# Substitutions in an antibody Fv directed at a Nocardioides anti-anti-sigma factor

The target was an anti-anti-sigma factor from Nocardioides, or possibly one domain of it: MDEKPYAAAYDADQQVLFVAGSVDELAGPVFREDLAKHTGQHTASLVVDLSDVEFFPSLAVGVLAVAMRQCREAGAEIEVRAREGGIVARVLTICALPYTELPAT

The starting Fv comprised a heavy and a light variable domain: VH: QVQLVQSGAEVKKPGASVKVSCKASGYTFTDYDINWMRQAPGQGLEWMGWIDPEDGETTYADKFQGRVTFTLDTSISTAYMELSRLRSDDTAVYYCARAFEGFEKRLLTKWGQGTLVTVSS VL: DVVMTQSPLSLPVTLGQPASISCRSSQSLVSSRRYLLLHWYLQKPGQSPQLLIYLVSVRAWGVPDRFSGSGSGTDFTLKISRVEAEDVGVYYCMQGLQTPYTFGQGTKLEIK

Folding the sequences together gives this model.
């Protein structure tokens, strides 16, 4: 890990998982488990806010894409949020993964 | 469904104390801080402090330090606010609210219905 | 203490027209994690406050998209693109950066 470590916090009232830091190879399994946990094993909808993520490699995109597909197959949805003009928004655009753009601060 | 249900309205004389209850349901009580606010008639909101149900740690706004005490009964998922040495300007609606604290955000996400406390001589 | 100043304090609006509410803090609300800890609450007549917008611009669960928030460091704005009768109430900004957490004075929105 060469950046801030992975962290996540879930707000049940807003149904949002806030993610921060680097979703690197060591964090990938933790990210997958957090997505599974807060979607009720892909049966409930969730918002995933990546606004404070500073490293989001292809492995992390893959983890997210799989969770989004699993939720959709079960009649649920993952909505992804990313900052306008941020690194994660660029990665998601390149990978053709849908997201809701939040205004830059 | 998440609910915070507060005790009923109270009328007190100056110098007395009042204890307002806030019963939580629909979530794990120890997962969220309980904040207390008040609102004098026709006035804005004022934060009084918070209590962490996990460890009982409290923070009081300086204005209320020494007069307010927050307590818990985790066995019935209930928070309490006691305000002592009441004055007429303590007449207000008192609110409890639970807070999401992830990454220090302090979001007051669910509020109780409010408890009117009237202090009159 | 961080002082939160709202304007206007009274906001009469014609149904279907836009509304805008300003909030200014006496210091920057940027946290160590670079979040802007500015939140908006709506208190409808006879009700307790409800979270409306958090982190400057994010709508809370169930809040319609006619509500939007913006701002930077110390200056923040809440906008309603088309006011509806259900929007009547008092709007409060709140800073969550440091204790004591503080609210603006409130802006009473009324239909004229």

The site centred on target strands bearing A7, A8, A9, F18 and A20, a nonpolar patch bordered by the acidic D11, D13 and D52. Heavy CDR-H3 lay over this patch, while the light chain reached D52, Q14 and Q15. Every structure and effect described here was computed, and none was measured.

Binder residues are labelled heavy or light, and unlabelled residues belong to the target. Numbering is sequential along each chain and follows no antibody scheme. Each variant was built on and compared with the template, the best design up to that point.

## Heavy G102 to F and light L36 to T

The first variant combined G to F at heavy position 102 with L to T at light position 36. The old residues only grazed A9 and T105, respectively. The change was predicted to help binding, and both substitutions entered the template. Heavy F102 covered A7, A8, A9, F18, V19 and A20, while light T36 remained marginal. Heavy K105 gained a salt bridge to D52, and light Y35 hydrogen bonds to D52 and R83, although heavy F100 and F103 lost some packing. Burial of the patch probably mattered most, but neither substitution was tested alone.

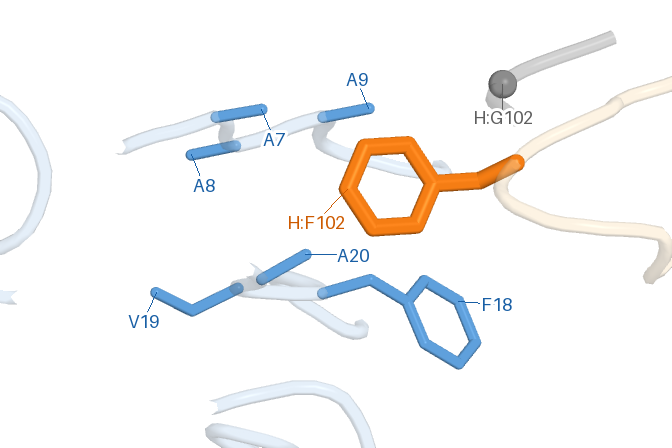
Heavy G102 to F beside A7, A8, A9, F18, V19 and A20, with the old residue gray, the new one orange and the target's blue. The close-ups each come from a single predicted structure, whose polar contacts are dashed; only those that persist from model to model count as bonds in the text.

## Heavy F100 to L

F to L at heavy position 100 replaced a ring resting on A9, D11 and F18. Swapping in leucine was expected to yield a stronger binder, and it was carried forward. Leucine retained D11 and F18, heavy R98 gained a salt bridge to D11, and heavy T109 shifted its hydrogen bond from D13 to D11. The smaller side chain may have let its neighbours settle around D11.

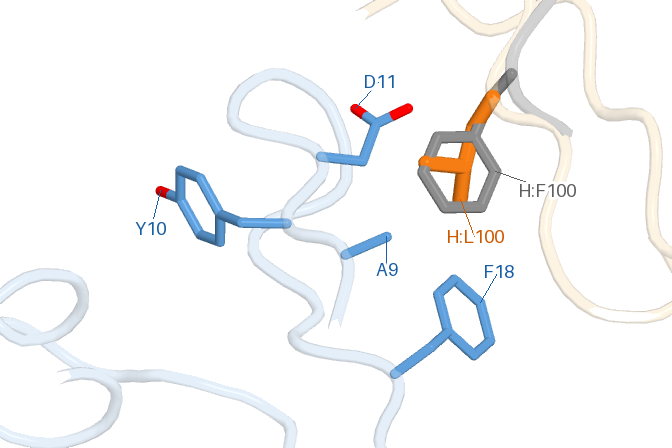
Heavy F100 to L beside A9, Y10, D11 and F18.

## Heavy F103 to I

F to I at heavy position 103 altered a residue lying against A20 and D52. Taken alone, this substitution was predicted to make binding far less tight. No reliable pose emerged, so a need for the flat ring could only be inferred.

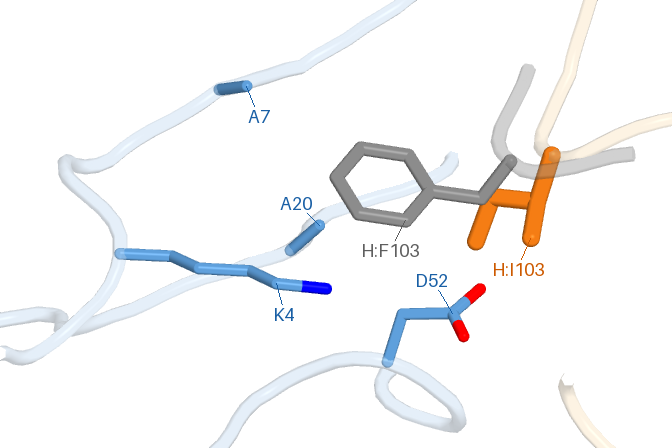
Heavy F103 to I, laid onto the template's pose, with K4, A7, A20 and D52.

## Light R34 to T

R to T at light position 34 shortened a CDR-L1 side chain that touched T105. Once it was made, the modelled interaction was severely undermined. The Fv could not be placed with confidence; threonine may have been too short to lie along the target's terminal residue.

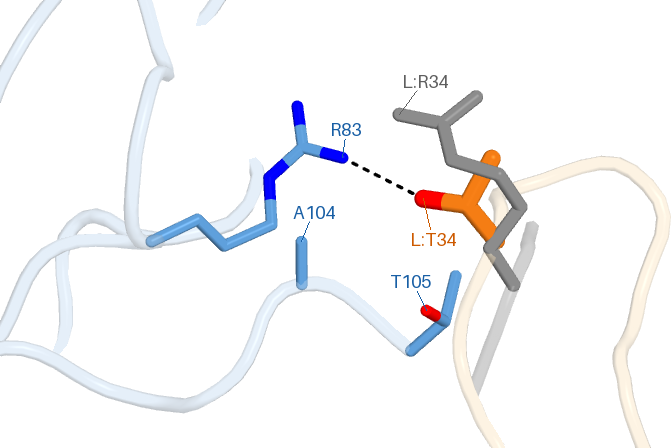
Light R34 to T near R83, A104 and T105.

## Heavy F103 to Y and light R33 to T

F to Y at heavy position 103, which touched A20 and D52, accompanied R to T at light position 33. That arginine, though close to the like-charged K4, formed a salt bridge with D52 and a backbone hydrogen bond to R83. The change was computed to hurt binding greatly. Tyrosine kept the packing and threonine the backbone bond, making the lost salt bridge the likelier cause, although the added hydroxyl could not be excluded.

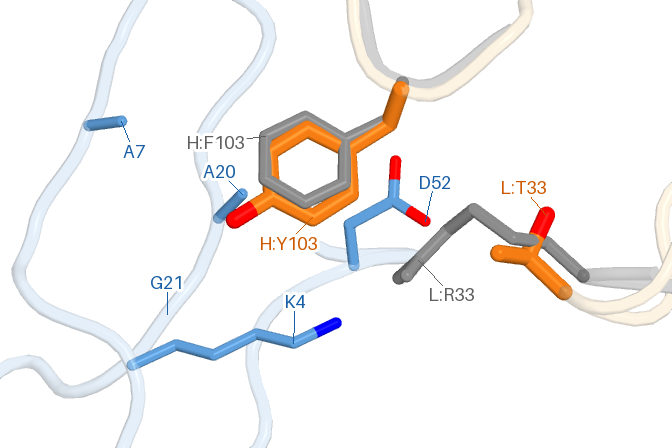
Heavy F103 to Y and light R33 to T with K4, A7, A20, G21 and D52.

## Heavy K105 to F and light T36 to L

K to F at heavy position 105 was paired with T to L at light position 36. The lysine had leaned on F18 and paired with D52, whereas the threonine scarcely reached T105. These swaps were predicted to leave a much weaker binder. No dependable pose was obtained. Losing the charge beside D52 was a plausible cause, but it was not isolated.

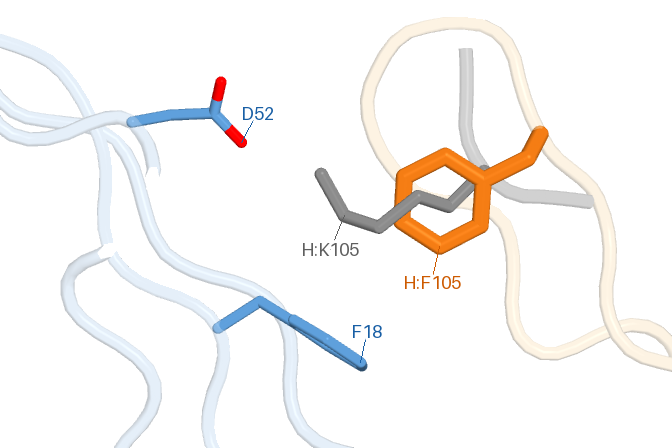
Heavy K105 to F, laid onto the template's pose, with F18 and D52.

## Heavy A99 to M

A to M at heavy position 99 enlarged a CDR-H3 residue with no stable target contact. The prediction was that this variant might well bind more tightly, and it became the template. Methionine made no stable contact either, so the contacts did not explain the gain.

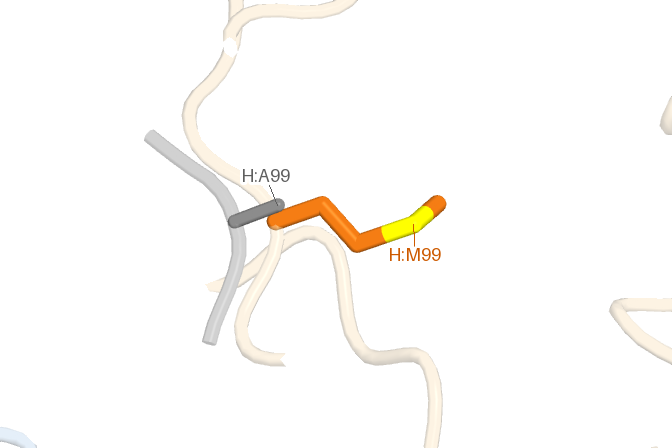
Heavy A99 to M, with no target residue close enough to draw.

## Heavy F102 to K

F to K at heavy position 102 replaced the ring spanning A7 to A9 and F18 to A20. With lysine in place, the predicted interaction was badly undermined. No convincing complex formed, presumably because a charged, flexible chain was a poor cover for a nonpolar surface.

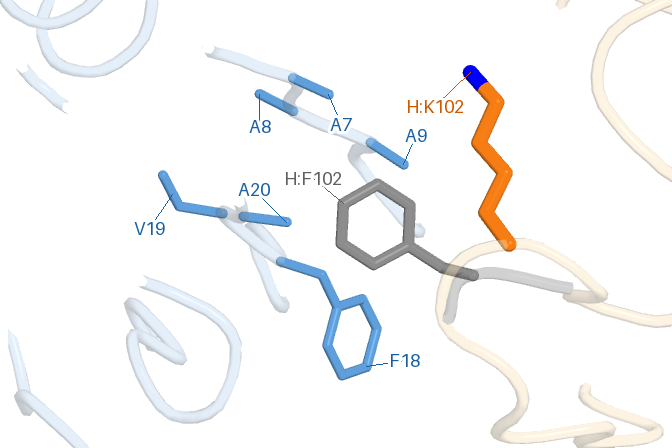
Heavy F102 to K beside A7, A8, A9, F18, V19 and A20.

## Heavy G26 to A

G to A at heavy position 26 added a methyl group where CDR-H1 brushed A12. The change was computed to be about neutral for binding and was not kept. Alanine found no lasting partner; heavy R98 gained a salt bridge to D13, while heavy Y32 lost its packing against D11.

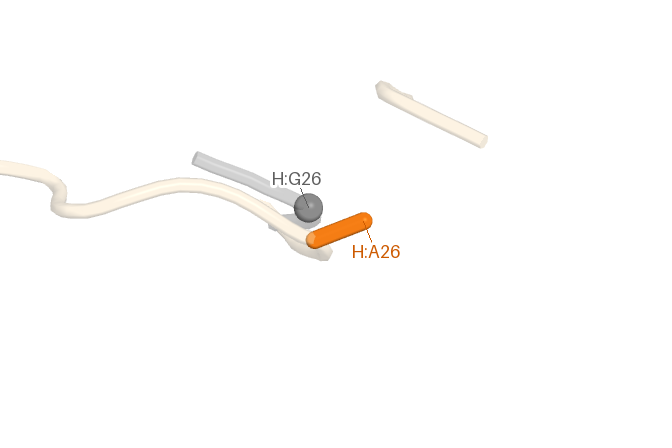
Heavy G26 to A, with no target residue close enough to draw.

## Heavy F102 to I and light R34 to G

F to I at heavy position 102, over the nonpolar patch, came with R to G at light position 34, which held T105 through packing and a backbone hydrogen bond. Swapping in both was expected to give a far weaker binder. The pose was uncertain, and either reduction in side-chain size could have been responsible.

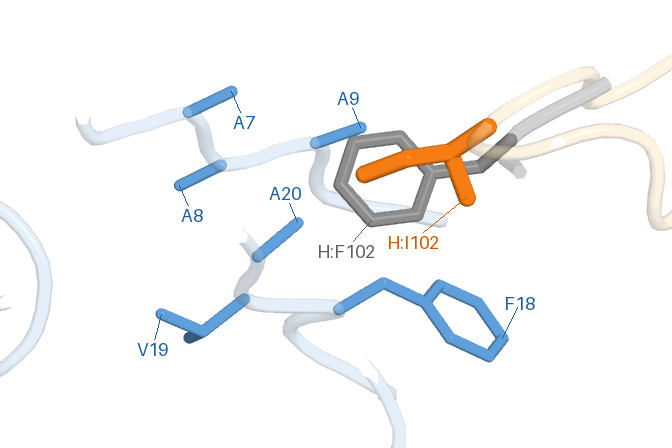
Heavy F102 to I beside A7, A8, A9, F18, V19 and A20.

## Heavy M99 to D and light V58 to T

M to D at heavy position 99, which lacked stable contacts, was combined with V to T at light position 58, which skimmed R81 and L102. This variant was predicted to bind far less tightly than the template. It adopted no reliable pose. A new negative charge in a loop facing acidic residues may have been unfavourable, but the two effects were not separated.

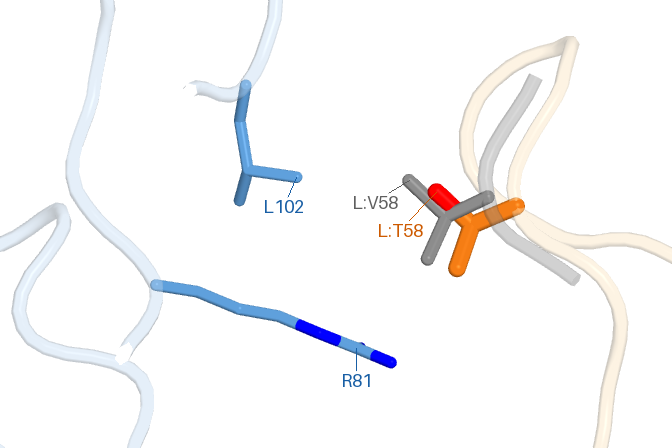
Light V58 to T near R81 and L102.

## Light R34 to Y

R to Y at light position 34 exchanged the arginine on T105 for an aromatic residue. Once it was made, the computed interaction was greatly weakened. Tyrosine preserved both the packing and the backbone bond; elsewhere light W61 gained a hydrogen bond to Q15 and heavy Y32 lost its packing against D11. These small shifts did not account for the loss.

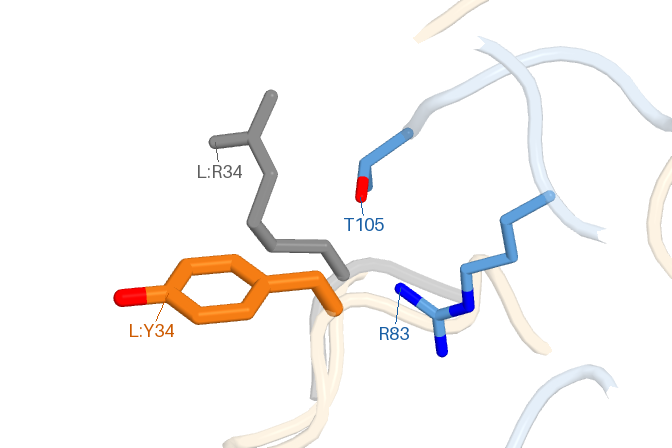
Light R34 to Y near R83 and T105.

## Heavy G26 to R

G to R at heavy position 26 put a long, charged chain where glycine had grazed A12. The change was predicted to be roughly neutral, and the template stood. Arginine made no steady contact, although heavy R98 again paired with D13. The position appeared too peripheral to matter much.

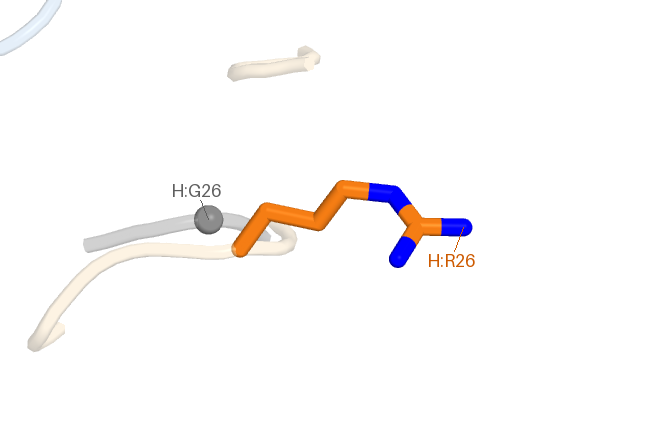
Heavy G26 to R, with no target residue close enough to draw.

## Heavy Y32 to K

Y to K at heavy position 32 replaced a residue that hydrogen-bonded to the Y10 backbone and rested on D11. Swapping in lysine was expected to leave an about equally good binder, so tyrosine stayed. Lysine reproduced both contacts, suggesting that a hydrogen-bond donor with enough reach sufficed.

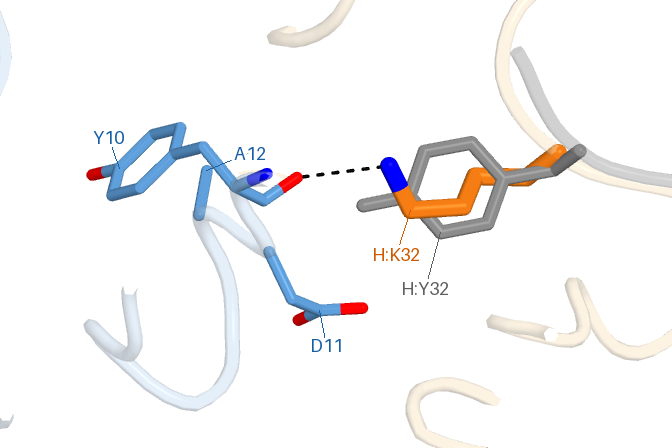
Heavy Y32 to K beside Y10, D11 and A12.

## Heavy T109 to E

T to E at heavy position 109 altered a residue that hydrogen-bonded to D11 and lay against D11 and Q14. Taken alone, it was predicted to loosen binding markedly. Glutamate sat close to D11 and D13, so repulsion probably replaced the hydrogen bond. Heavy Y32 and light W61 also lost some packing.

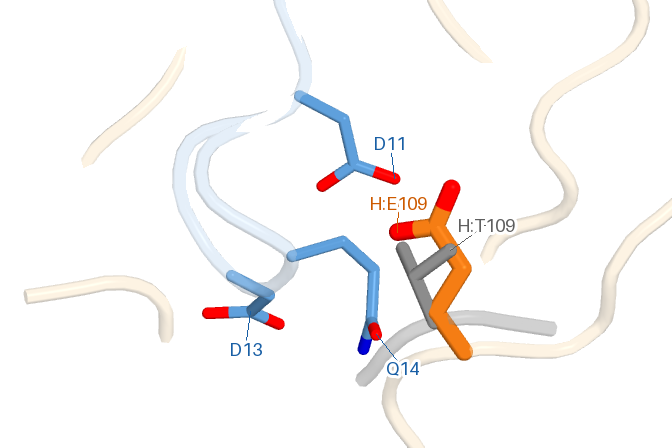
Heavy T109 to E beside D11, D13 and Q14.

## Light R34 to Q and light W61 to Y

R to Q at light position 34, on T105, accompanied W to Y at light position 61. The tryptophan had touched Q14, Q15 and V47 and made a backbone hydrogen bond to Q14. With both made, the modelled interaction was essentially preserved, and the template was unchanged. Both backbone bonds survived. Glutamine lost the packing against T105, while tyrosine gave up V47 and hydrogen-bonded to Q15, perhaps in compensation.

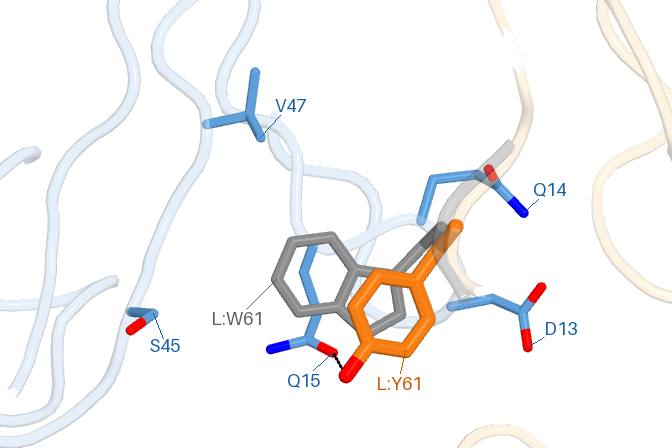
Light W61 to Y with D13, Q14, Q15, S45 and V47.

## Light R33 to K

R to K at light position 33 exchanged the residue engaging D52 and R83 for another basic one. The change was predicted to hurt binding severely. No trustworthy pose remained. Charge alone was apparently insufficient, and pairing with D52 may have required the longer reach and forked tip of arginine.

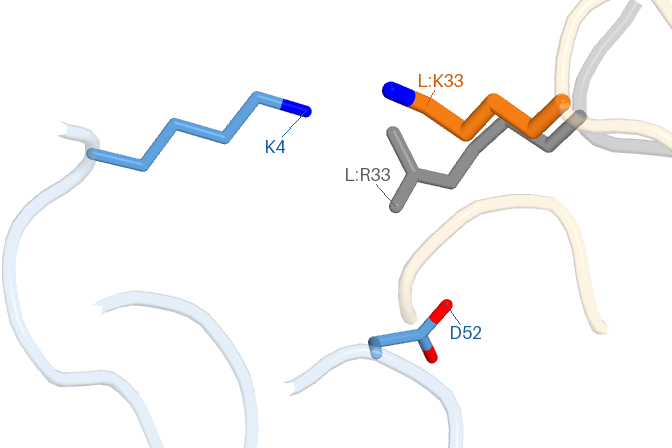
Light R33 to K near K4 and D52.

## Light W61 to Q

W to Q at light position 61 replaced the ring lying on Q14, Q15 and V47. Swapping in glutamine was computed to leave a much weaker binder. It hydrogen-bonded as tyrosine had but packed only against Q14, and light R33 lost its salt bridge to D52. Polar contacts seemingly could not replace an aromatic surface here.

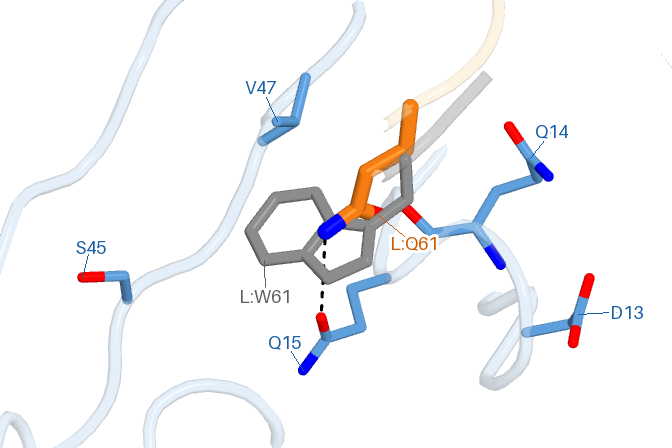
Light W61 to Q with D13, Q14, Q15, S45 and V47.

## The resulting design and the preferences of the site

The best design overall carried heavy M99, L100 and F102 together with light T36: VH: QVQLVQSGAEVKKPGASVKVSCKASGYTFTDYDINWMRQAPGQGLEWMGWIDPEDGETTYADKFQGRVTFTLDTSISTAYMELSRLRSDDTAVYYCARMLEFFEKRLLTKWGQGTLVTVSS VL: DVVMTQSPLSLPVTLGQPASISCRSSQSLVSSRRYTLLHWYLQKPGQSPQLLIYLVSVRAWGVPDRFSGSGSGTDFTLKISRVEAEDVGVYYCMQGLQTPYTFGQGTKLEIK

It was predicted to bind far better than the starting Fv, with moderate confidence in the modelled interface.

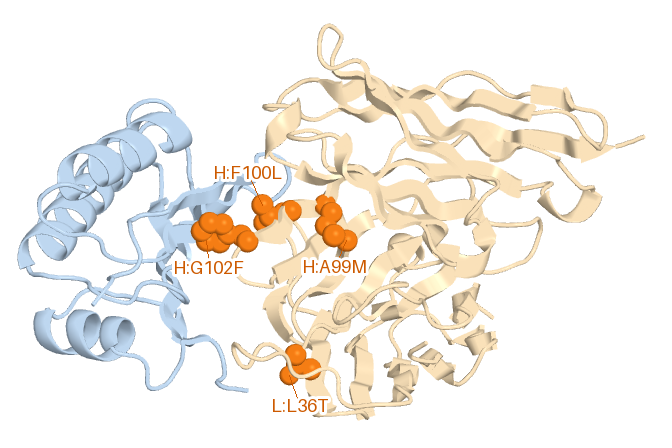
The final complex, with the target pale blue, the binder pale orange and side chains that differ from the start as orange spheres.

The predictions favoured a hydrophobic CDR-H3 centre: phenylalanine at heavy 102 across the alanine-rich strands, phenylalanine at heavy 103 on A20, and leucine at heavy 100 against F18. Methionine was preferred at heavy 99 for reasons the contacts left open. Around this centre they favoured partners for the acidic rim, with heavy R98 and T109 on D11, and heavy K105, light Y35 and specifically arginine at light 33 on D52.

At the edges, they favoured an aromatic residue at light 61 and apparently a long, flexible polar one at light 34, while heavy 26 and 32 tolerated the substitutions tried. They argued against charge on the nonpolar patch, an acidic residue beside D11 and D13, isoleucine at heavy 103, and threonine or tyrosine at light 34.